User: The target is small ribosomal subunit protein uS8 from Candidatus Woykebacteria.

Target sequence: MISDPIADMLTTIKNGYMAKKEVVRVPSSEFKKKLLKKLVDLEYIKSVIVDDSGKKIDIELLYRNSSPGIVRVKRISKPSLRVYVSKKRLPKVSLLSTIILSTPAGLLTAFEARGKGVGGEVICEVW

Starting binder: HEVTKEEIREYINIVERAARKLKYYRKIGREENTEELREELKEAIEEFKELLEELRELIEEYRKQ

Expert: All structures and outcomes here come from a structural model, so they are plausible predictions that no measurement has verified.

User: What happens with leucine in place of Glu40, in the binder's second helix?

Expert: It is predicted to be advantageous, and this mutant becomes the current lead. The glutamate formed a salt bridge with target Arg114 and a hydrogen bond to the backbone of target Val93. Leucine gives up both but still rests against target Phe111 and Arg114. A nonpolar side chain probably suits the spot, since burying a charge beside an aromatic ring is costly.

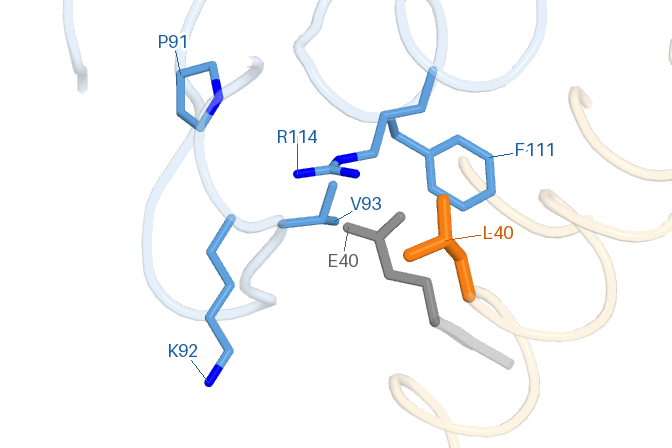
Leucine replacing binder Glu40 near target Val93, Phe111 and Arg114, with the old side chain gray, the new one orange and target residues blue. Only one of the repeated predictions is pictured each time, with dashes for its possible hydrogen bonds; a bond that most other predictions lack is treated as absent in the text.

User: And tyrosine in place of Asn13, glutamine in place of Arg20 and valine in place of Ile28, all in the first helix?

Expert: These are predicted to be tolerated, with no gain, so the lead stays. Tyr13 trades a hydrogen bond with target Ser67 for one to the backbone of target Pro68. Gln20 removes a positive charge near target Arg64 but also a salt bridge to target Glu43, which may cancel out. Val28 touches target Phe111 and Glu112, as isoleucine did.

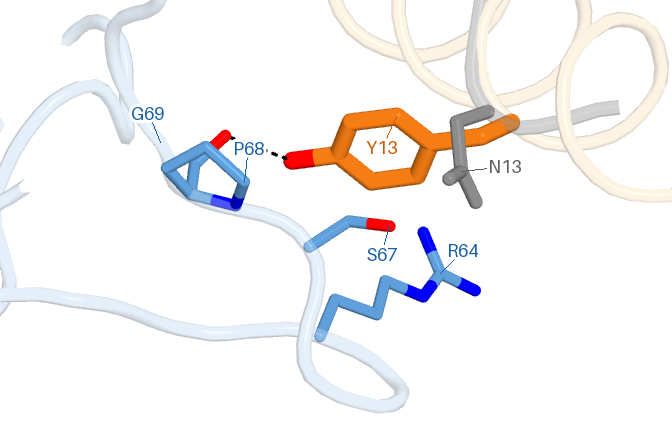
Tyrosine replacing binder Asn13, beside target Arg64, Ser67 and Pro68.

User: What about asparagine in place of Tyr24 in the first helix, with phenylalanine in place of Ala44 in the second?

Expert: This mutant is a far poorer predicted binder and is dropped. Tyr24 lay against target Leu42 and hydrogen-bonded to target Lys38 and Glu112, whereas the shorter asparagine makes no lasting contact. Phe44 extends alanine's contact with target Leu95 to Val93, Ser94 and Phe111. Losing the tyrosine is the likelier cause, though the new ring could also be too bulky.

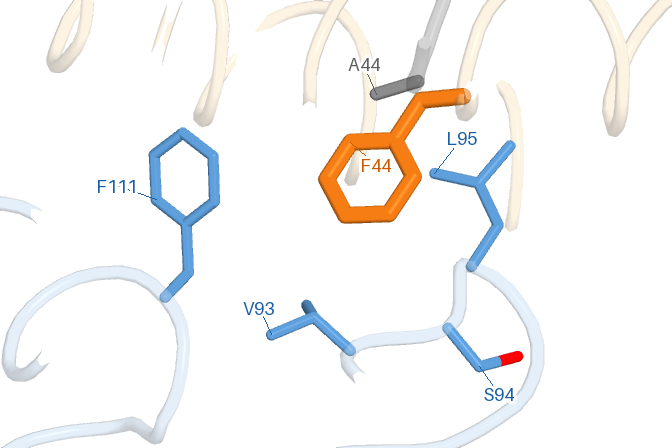
Phenylalanine replacing binder Ala44, among target Val93, Ser94, Leu95 and Phe111.

User: How do arginine in place of Asn13 and leucine in place of Glu16 fare in the first helix?

Expert: Predicted affinity is about unchanged, and neither is kept. Arg13 only brushes target Ser67, losing the asparagine's hydrogen bond. Glu16 hardly reached target Arg64, and leucine finds no steady partner. These edge positions seem to contribute little.

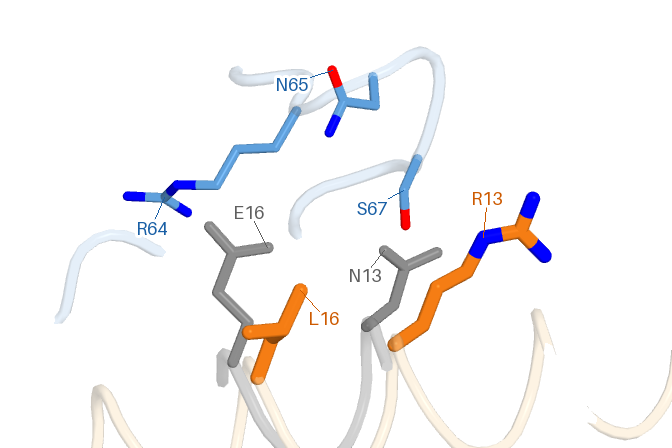
Arginine and leucine replacing binder Asn13 and Glu16, near target Arg64, Asn65 and Ser67.

User: Suppose we put leucine in place of both Glu32, in the loop between the helices, and Glu36, in the second helix?

Expert: That is expected to reduce affinity, so the glutamates stay. They formed salt bridges with target Lys116 and Arg114, respectively. The leucines still touch those residues but cannot pair with their charges. That may matter in this lead, although hydrogen bonds also shift at binder Lys21 and Glu47, leaving the cause uncertain.

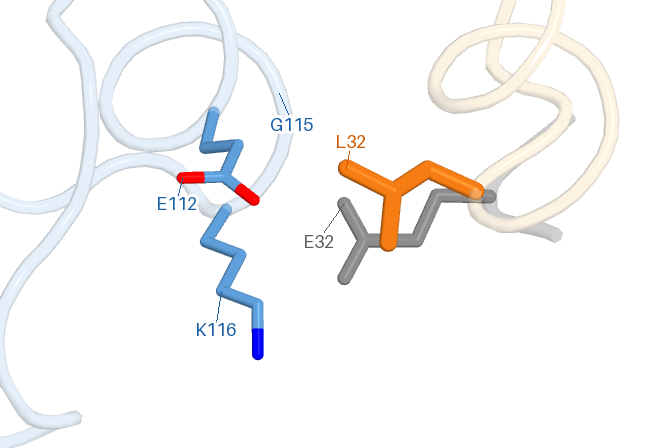
Leucine replacing binder Glu32, near target Glu112, Gly115 and Lys116.

User: What of histidine in place of Arg17 in the first helix and leucine in place of Ala44 in the second?

Expert: The pair is expected to enhance affinity, and both mutations join the current lead. Arg17 only skimmed target Pro68, Gly69 and Val71, while histidine lies against target Tyr44 and hydrogen-bonds to it. Leu44 reaches target Val93, Ser94 and Phe111 as well as Leu95, plausibly filling a hydrophobic space that alanine left open. Either could account for the gain. The earlier Phe44 touched the same residues, which adds to the suspicion that losing Tyr24 hurt that mutant.

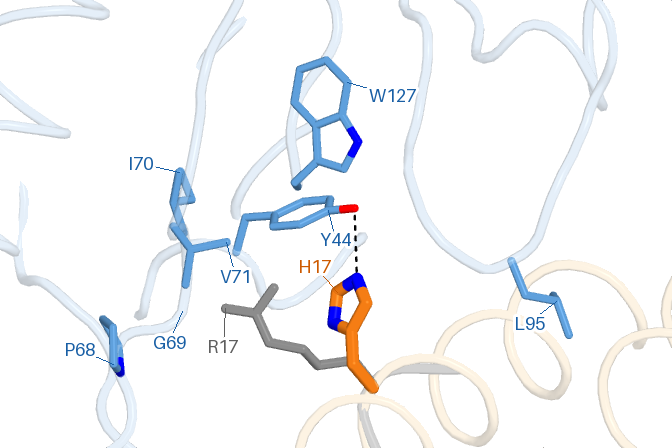
Histidine replacing binder Arg17, with target Tyr44, Pro68, Gly69 and Val71.

User: In the first helix, what about glutamine in place of His17, alanine in place of Arg20 and leucine in place of Lys21?

Expert: This is a better predicted binder, and it becomes the current lead with all three mutations. Gln17 stays against target Tyr44 and now hydrogen-bonds to target Arg64 and the backbone of Leu42. Ala20 touches target Glu43 and removes the like charge beside target Arg64. Leu21 sacrifices lysine's hydrogen bonds to target Leu95, Ser97 and Thr98, and nestles between target Leu42 and Leu95. Less charge repulsion and better hydrophobic packing could both help, but their shares cannot be separated.

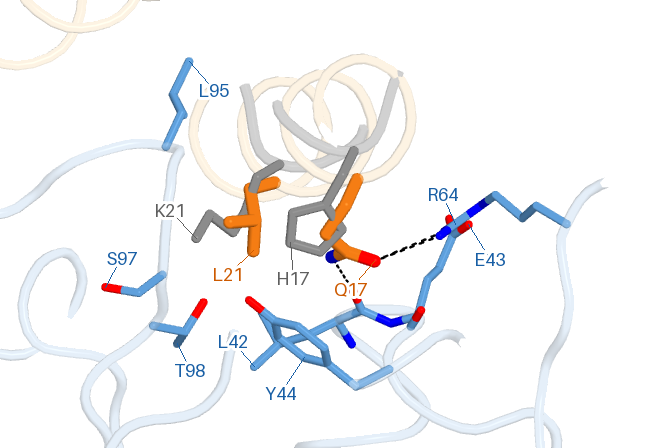
Leucine and glutamine replacing binder Lys21 and His17, with target Leu42, Tyr44, Arg64 and Leu95.

User: And glutamine in place of Glu6 and serine in place of Tyr25 in the first helix, plus alanine in place of Leu41 in the second?

Expert: The combination is predicted to be severely damaging and is discarded. Position 6 has no steady target contact either way. Tyr25 covered target Leu95, Thr109 and Phe111, of which serine retains only Phe111, and Ala41 scarcely reaches the Phe111 ring that leucine pressed against. Shrinking both side chains probably hollows out the hydrophobic center of the interface.

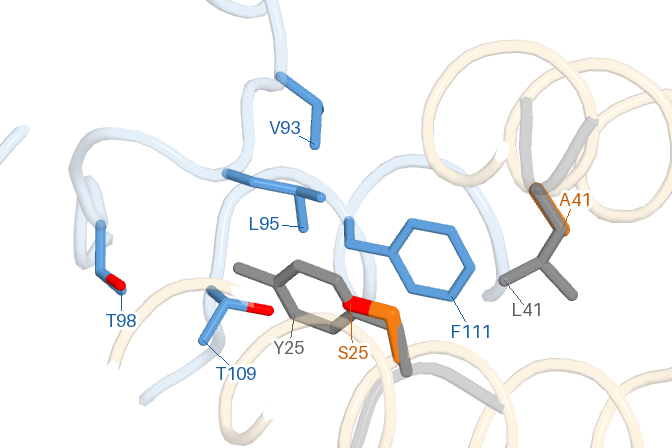
Serine and alanine replacing binder Tyr25 and Leu41, near target Leu95, Thr109 and Phe111.

User: What if alanine in place of Ile14, in the first helix, accompanies leucine in place of both Glu32 and Glu36?

Expert: This mutant is predicted to be tolerated, without displacing the lead. Ala14 loses only a faint contact with target Leu96. Both salt bridges go again, with Leu32 resting on target Gly115 and Leu36 on target Arg114. The same leucines were unfavorable earlier, so their cost apparently depends on the rest of the binder, and the contacts do not show why.

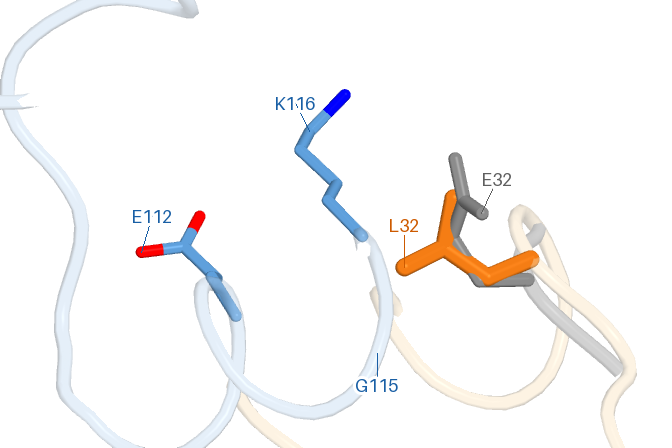
Leucine replacing binder Glu32, alongside target Glu112, Gly115 and Lys116.

User: How about isoleucine in place of Arg9 in the first helix and aspartate in place of Glu43 in the second?

Expert: Little change in affinity is expected, and the lead stands. Both side chains at position 9 merely graze target Asn65, and neither acid at binder position 43 holds a target contact. Binder Asn13 switches hydrogen-bond partners nearby, to no evident effect.

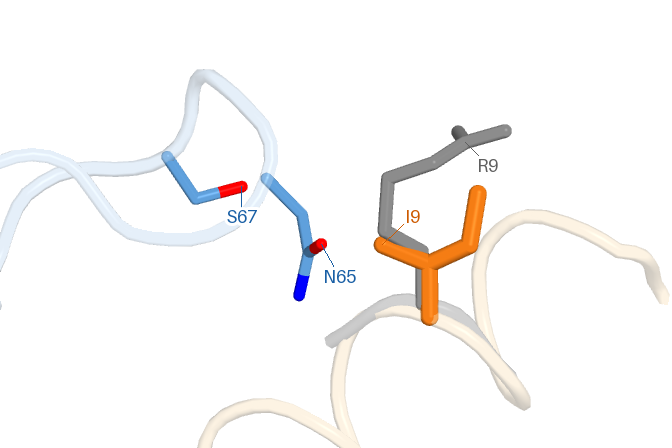
Isoleucine replacing binder Arg9, near target Asn65 and Ser67.

User: What do arginine in place of Leu37 and lysine in place of Leu41 do in the second helix?

Expert: They are expected to reduce affinity sharply and are not kept. Both leucines sat against target Phe111, with Leu37 also touching target Gly115. The mutant cannot be placed reliably on the target, so its contacts are unknown. Positive charges would presumably be unwelcome on that hydrophobic ring, especially near target Arg114 and Lys116.

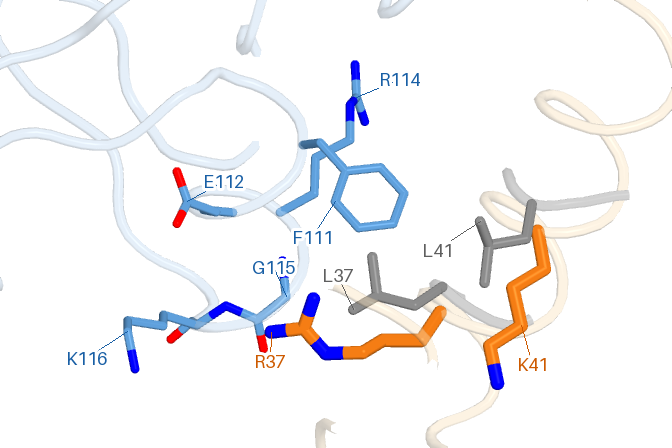
Arginine and lysine replacing binder Leu37 and Leu41, overlaid on the lead's pose near target Phe111, Arg114 and Gly115.

User: And lysine in place of both Gln17 in the first helix and Glu36 in the second?

Expert: The two are predicted to be tolerated, but the lead is unchanged. Lys17 abandons the glutamine's hydrogen bonds and touches target Gly69 instead. Lys36 loses the salt bridge to target Arg114 and makes only glancing contact. Neither set of polar interactions appears essential here.

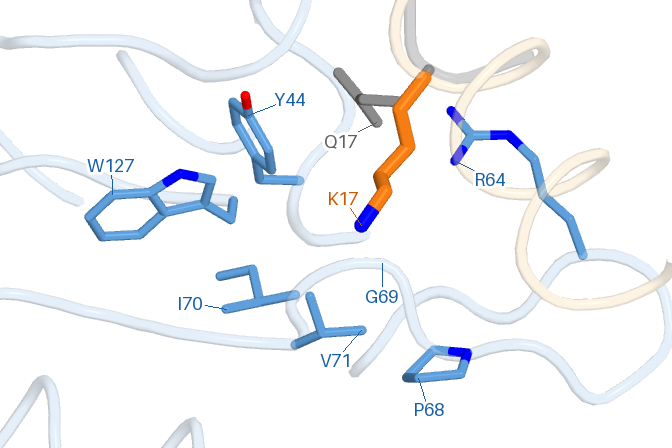
Lysine replacing binder Gln17, with target Tyr44, Arg64 and Gly69.

User: What about glutamine in place of Ile28 in the first helix, by itself?

Expert: It is an equally good predicted binder, and the lead keeps isoleucine. Glutamine touches the same target residues, Phe111 and Glu112, so the position seems to accept a neutral polar side chain.

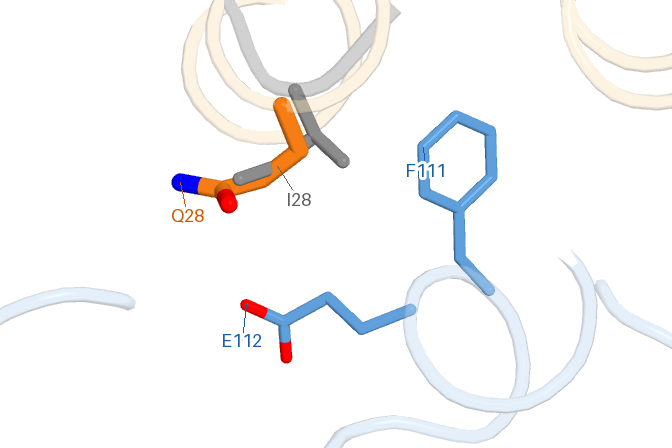
Glutamine replacing binder Ile28, beside target Phe111 and Glu112.

User: And isoleucine in place of Glu32 in the loop?

Expert: That is predicted to be tolerated and is not carried forward. The salt bridge to target Lys116 gives way to contact with target Gly115. As a lone mutation, it suggests that this lead can do without that charge pair.

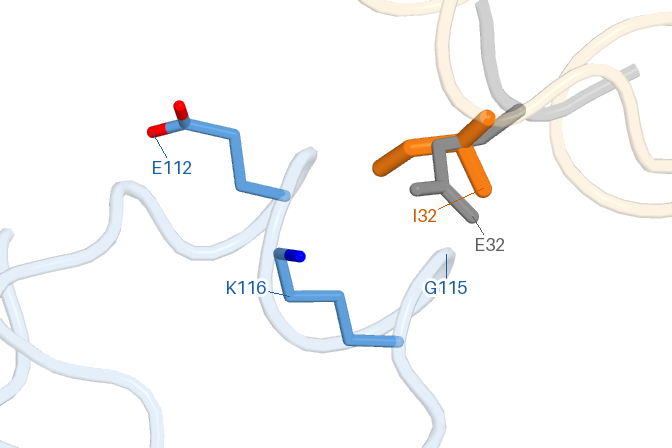
Isoleucine replacing binder Glu32, near target Gly115 and Lys116.

User: How do tyrosine in place of Leu21 and lysine in place of Tyr24 fare in the first helix?

Expert: They make a much poorer predicted binder, so the lead stays. Tyr21 keeps target Leu95 and gains a hydrogen bond to target Tyr44, but loses target Leu42. Lys24 only skims target Asp41, Leu42 and Glu43, and the hydrogen bonds to target Lys38 and Glu112 disappear. Both mutants lacking Tyr24 fare badly, which points to that residue, though each carries a second mutation.

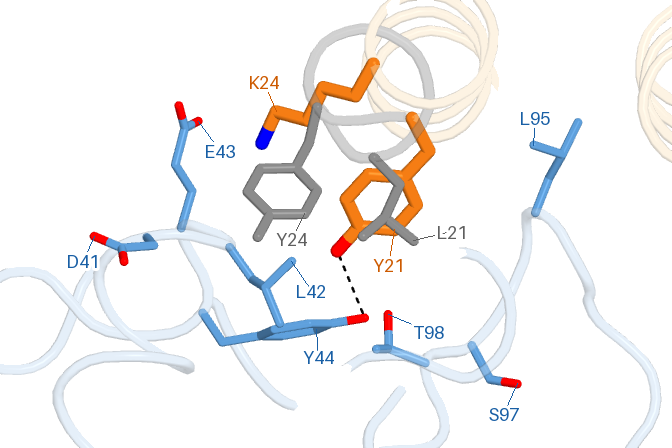
Tyrosine and lysine replacing binder Leu21 and Tyr24, near target Asp41, Leu42, Tyr44 and Leu95.

User: What about isoleucine in place of Leu44 and lysine in place of Glu47, in the second helix?

Expert: The pair is predicted to be damaging and is set aside. Ile44 retains target Leu95 and Phe111 but loses Val93 and Ser94, perhaps because it branches closer to the backbone. Lys47 hardly reaches target Leu95 and, unlike glutamate, cannot accept a hydrogen bond from its backbone. Either change could loosen the hold on this target loop.

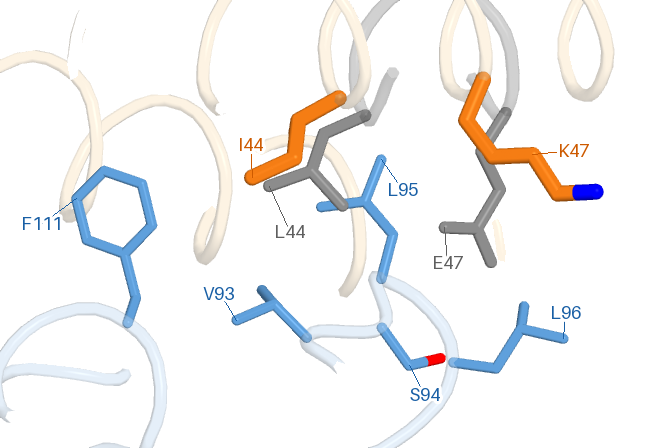
Isoleucine and lysine replacing binder Leu44 and Glu47, along target Val93, Ser94 and Leu95.

User: And glutamate in place of Ile28 in the first helix, with leucine in place of Phe48 in the second?

Expert: A large drop in affinity is expected, and neither is adopted. Ile28 lay against target Phe111 and Glu112, and Phe48 against target Leu95, but the mutant has no dependable bound arrangement to compare. Since glutamine is tolerated at 28, glutamate's charge beside target Glu112 is a plausible cause. Losing the ring at 48 could matter too.

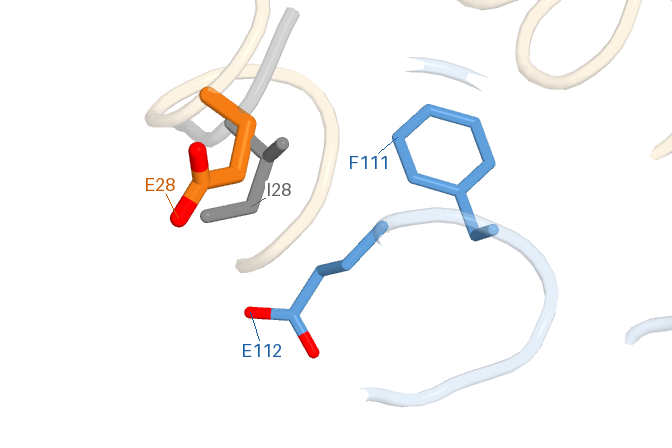
Glutamate replacing binder Ile28, overlaid on the lead's pose beside target Phe111 and Glu112.

User: What does glutamate in place of Lys5 do, early in the first helix?

Expert: It leaves predicted affinity essentially level, and the lead stands. Neither side chain has a lasting contact with the target, which probably explains why reversing the charge matters so little.

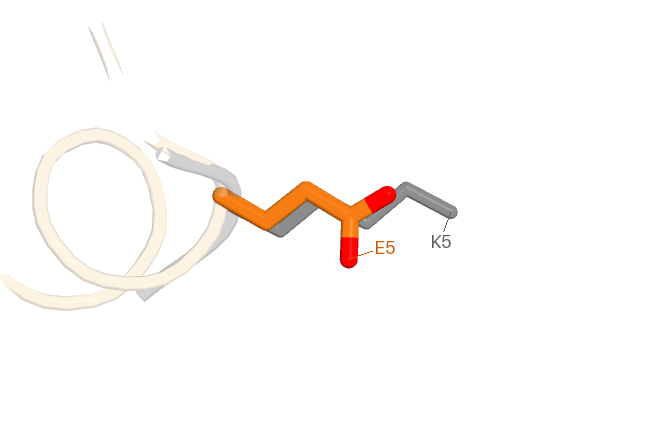
Glutamate replacing binder Lys5, with no target residue close enough to draw.

User: Which design is best overall?

Expert: The current lead, a far better predicted binder than the start, with a confidently modelled interface. It carries glutamine in place of Arg17, alanine in place of Arg20, and leucine in place of Lys21, Glu40 and Ala44.

Final binder: HEVTKEEIREYINIVEQAAALLKYYRKIGREENTEELRELLKELIEEFKELLEELRELIEEYRKQ

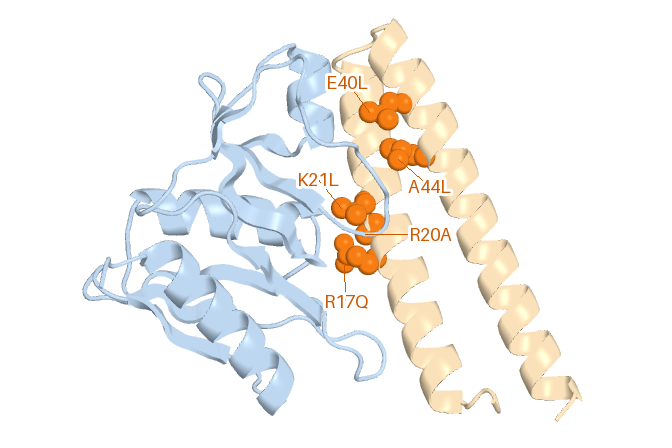
The final complex, with the target pale blue, the binder pale orange and side chains that differ from the start as orange spheres.

User: So what does this target want from a binder?

Expert: The predictions favor hydrophobic cover for target Leu95 and Phe111. Binder Leu21, Tyr25, Leu44 and Phe48 surround the first, while Tyr25, Leu37, Leu40, Leu41 and Leu44 meet the second. They also favor tyrosine at binder position 24, combining packing with hydrogen bonds to target Lys38 and Glu112, and glutamate at 47 for the backbone of target Leu95. Uncharged residues at binder positions 17, 20 and 28 suit the margins. Positions 5, 9 and 13 look permissive, and the salt bridges from 32 and 36 look optional in the final design.

They disfavor replacing Tyr24, shrinking Tyr25 and Leu41, putting positive charges at 37 and 41, and pairing an acid at 28 with the loss of Phe48. These warnings rest on combined mutations, so each position's share remains uncertain.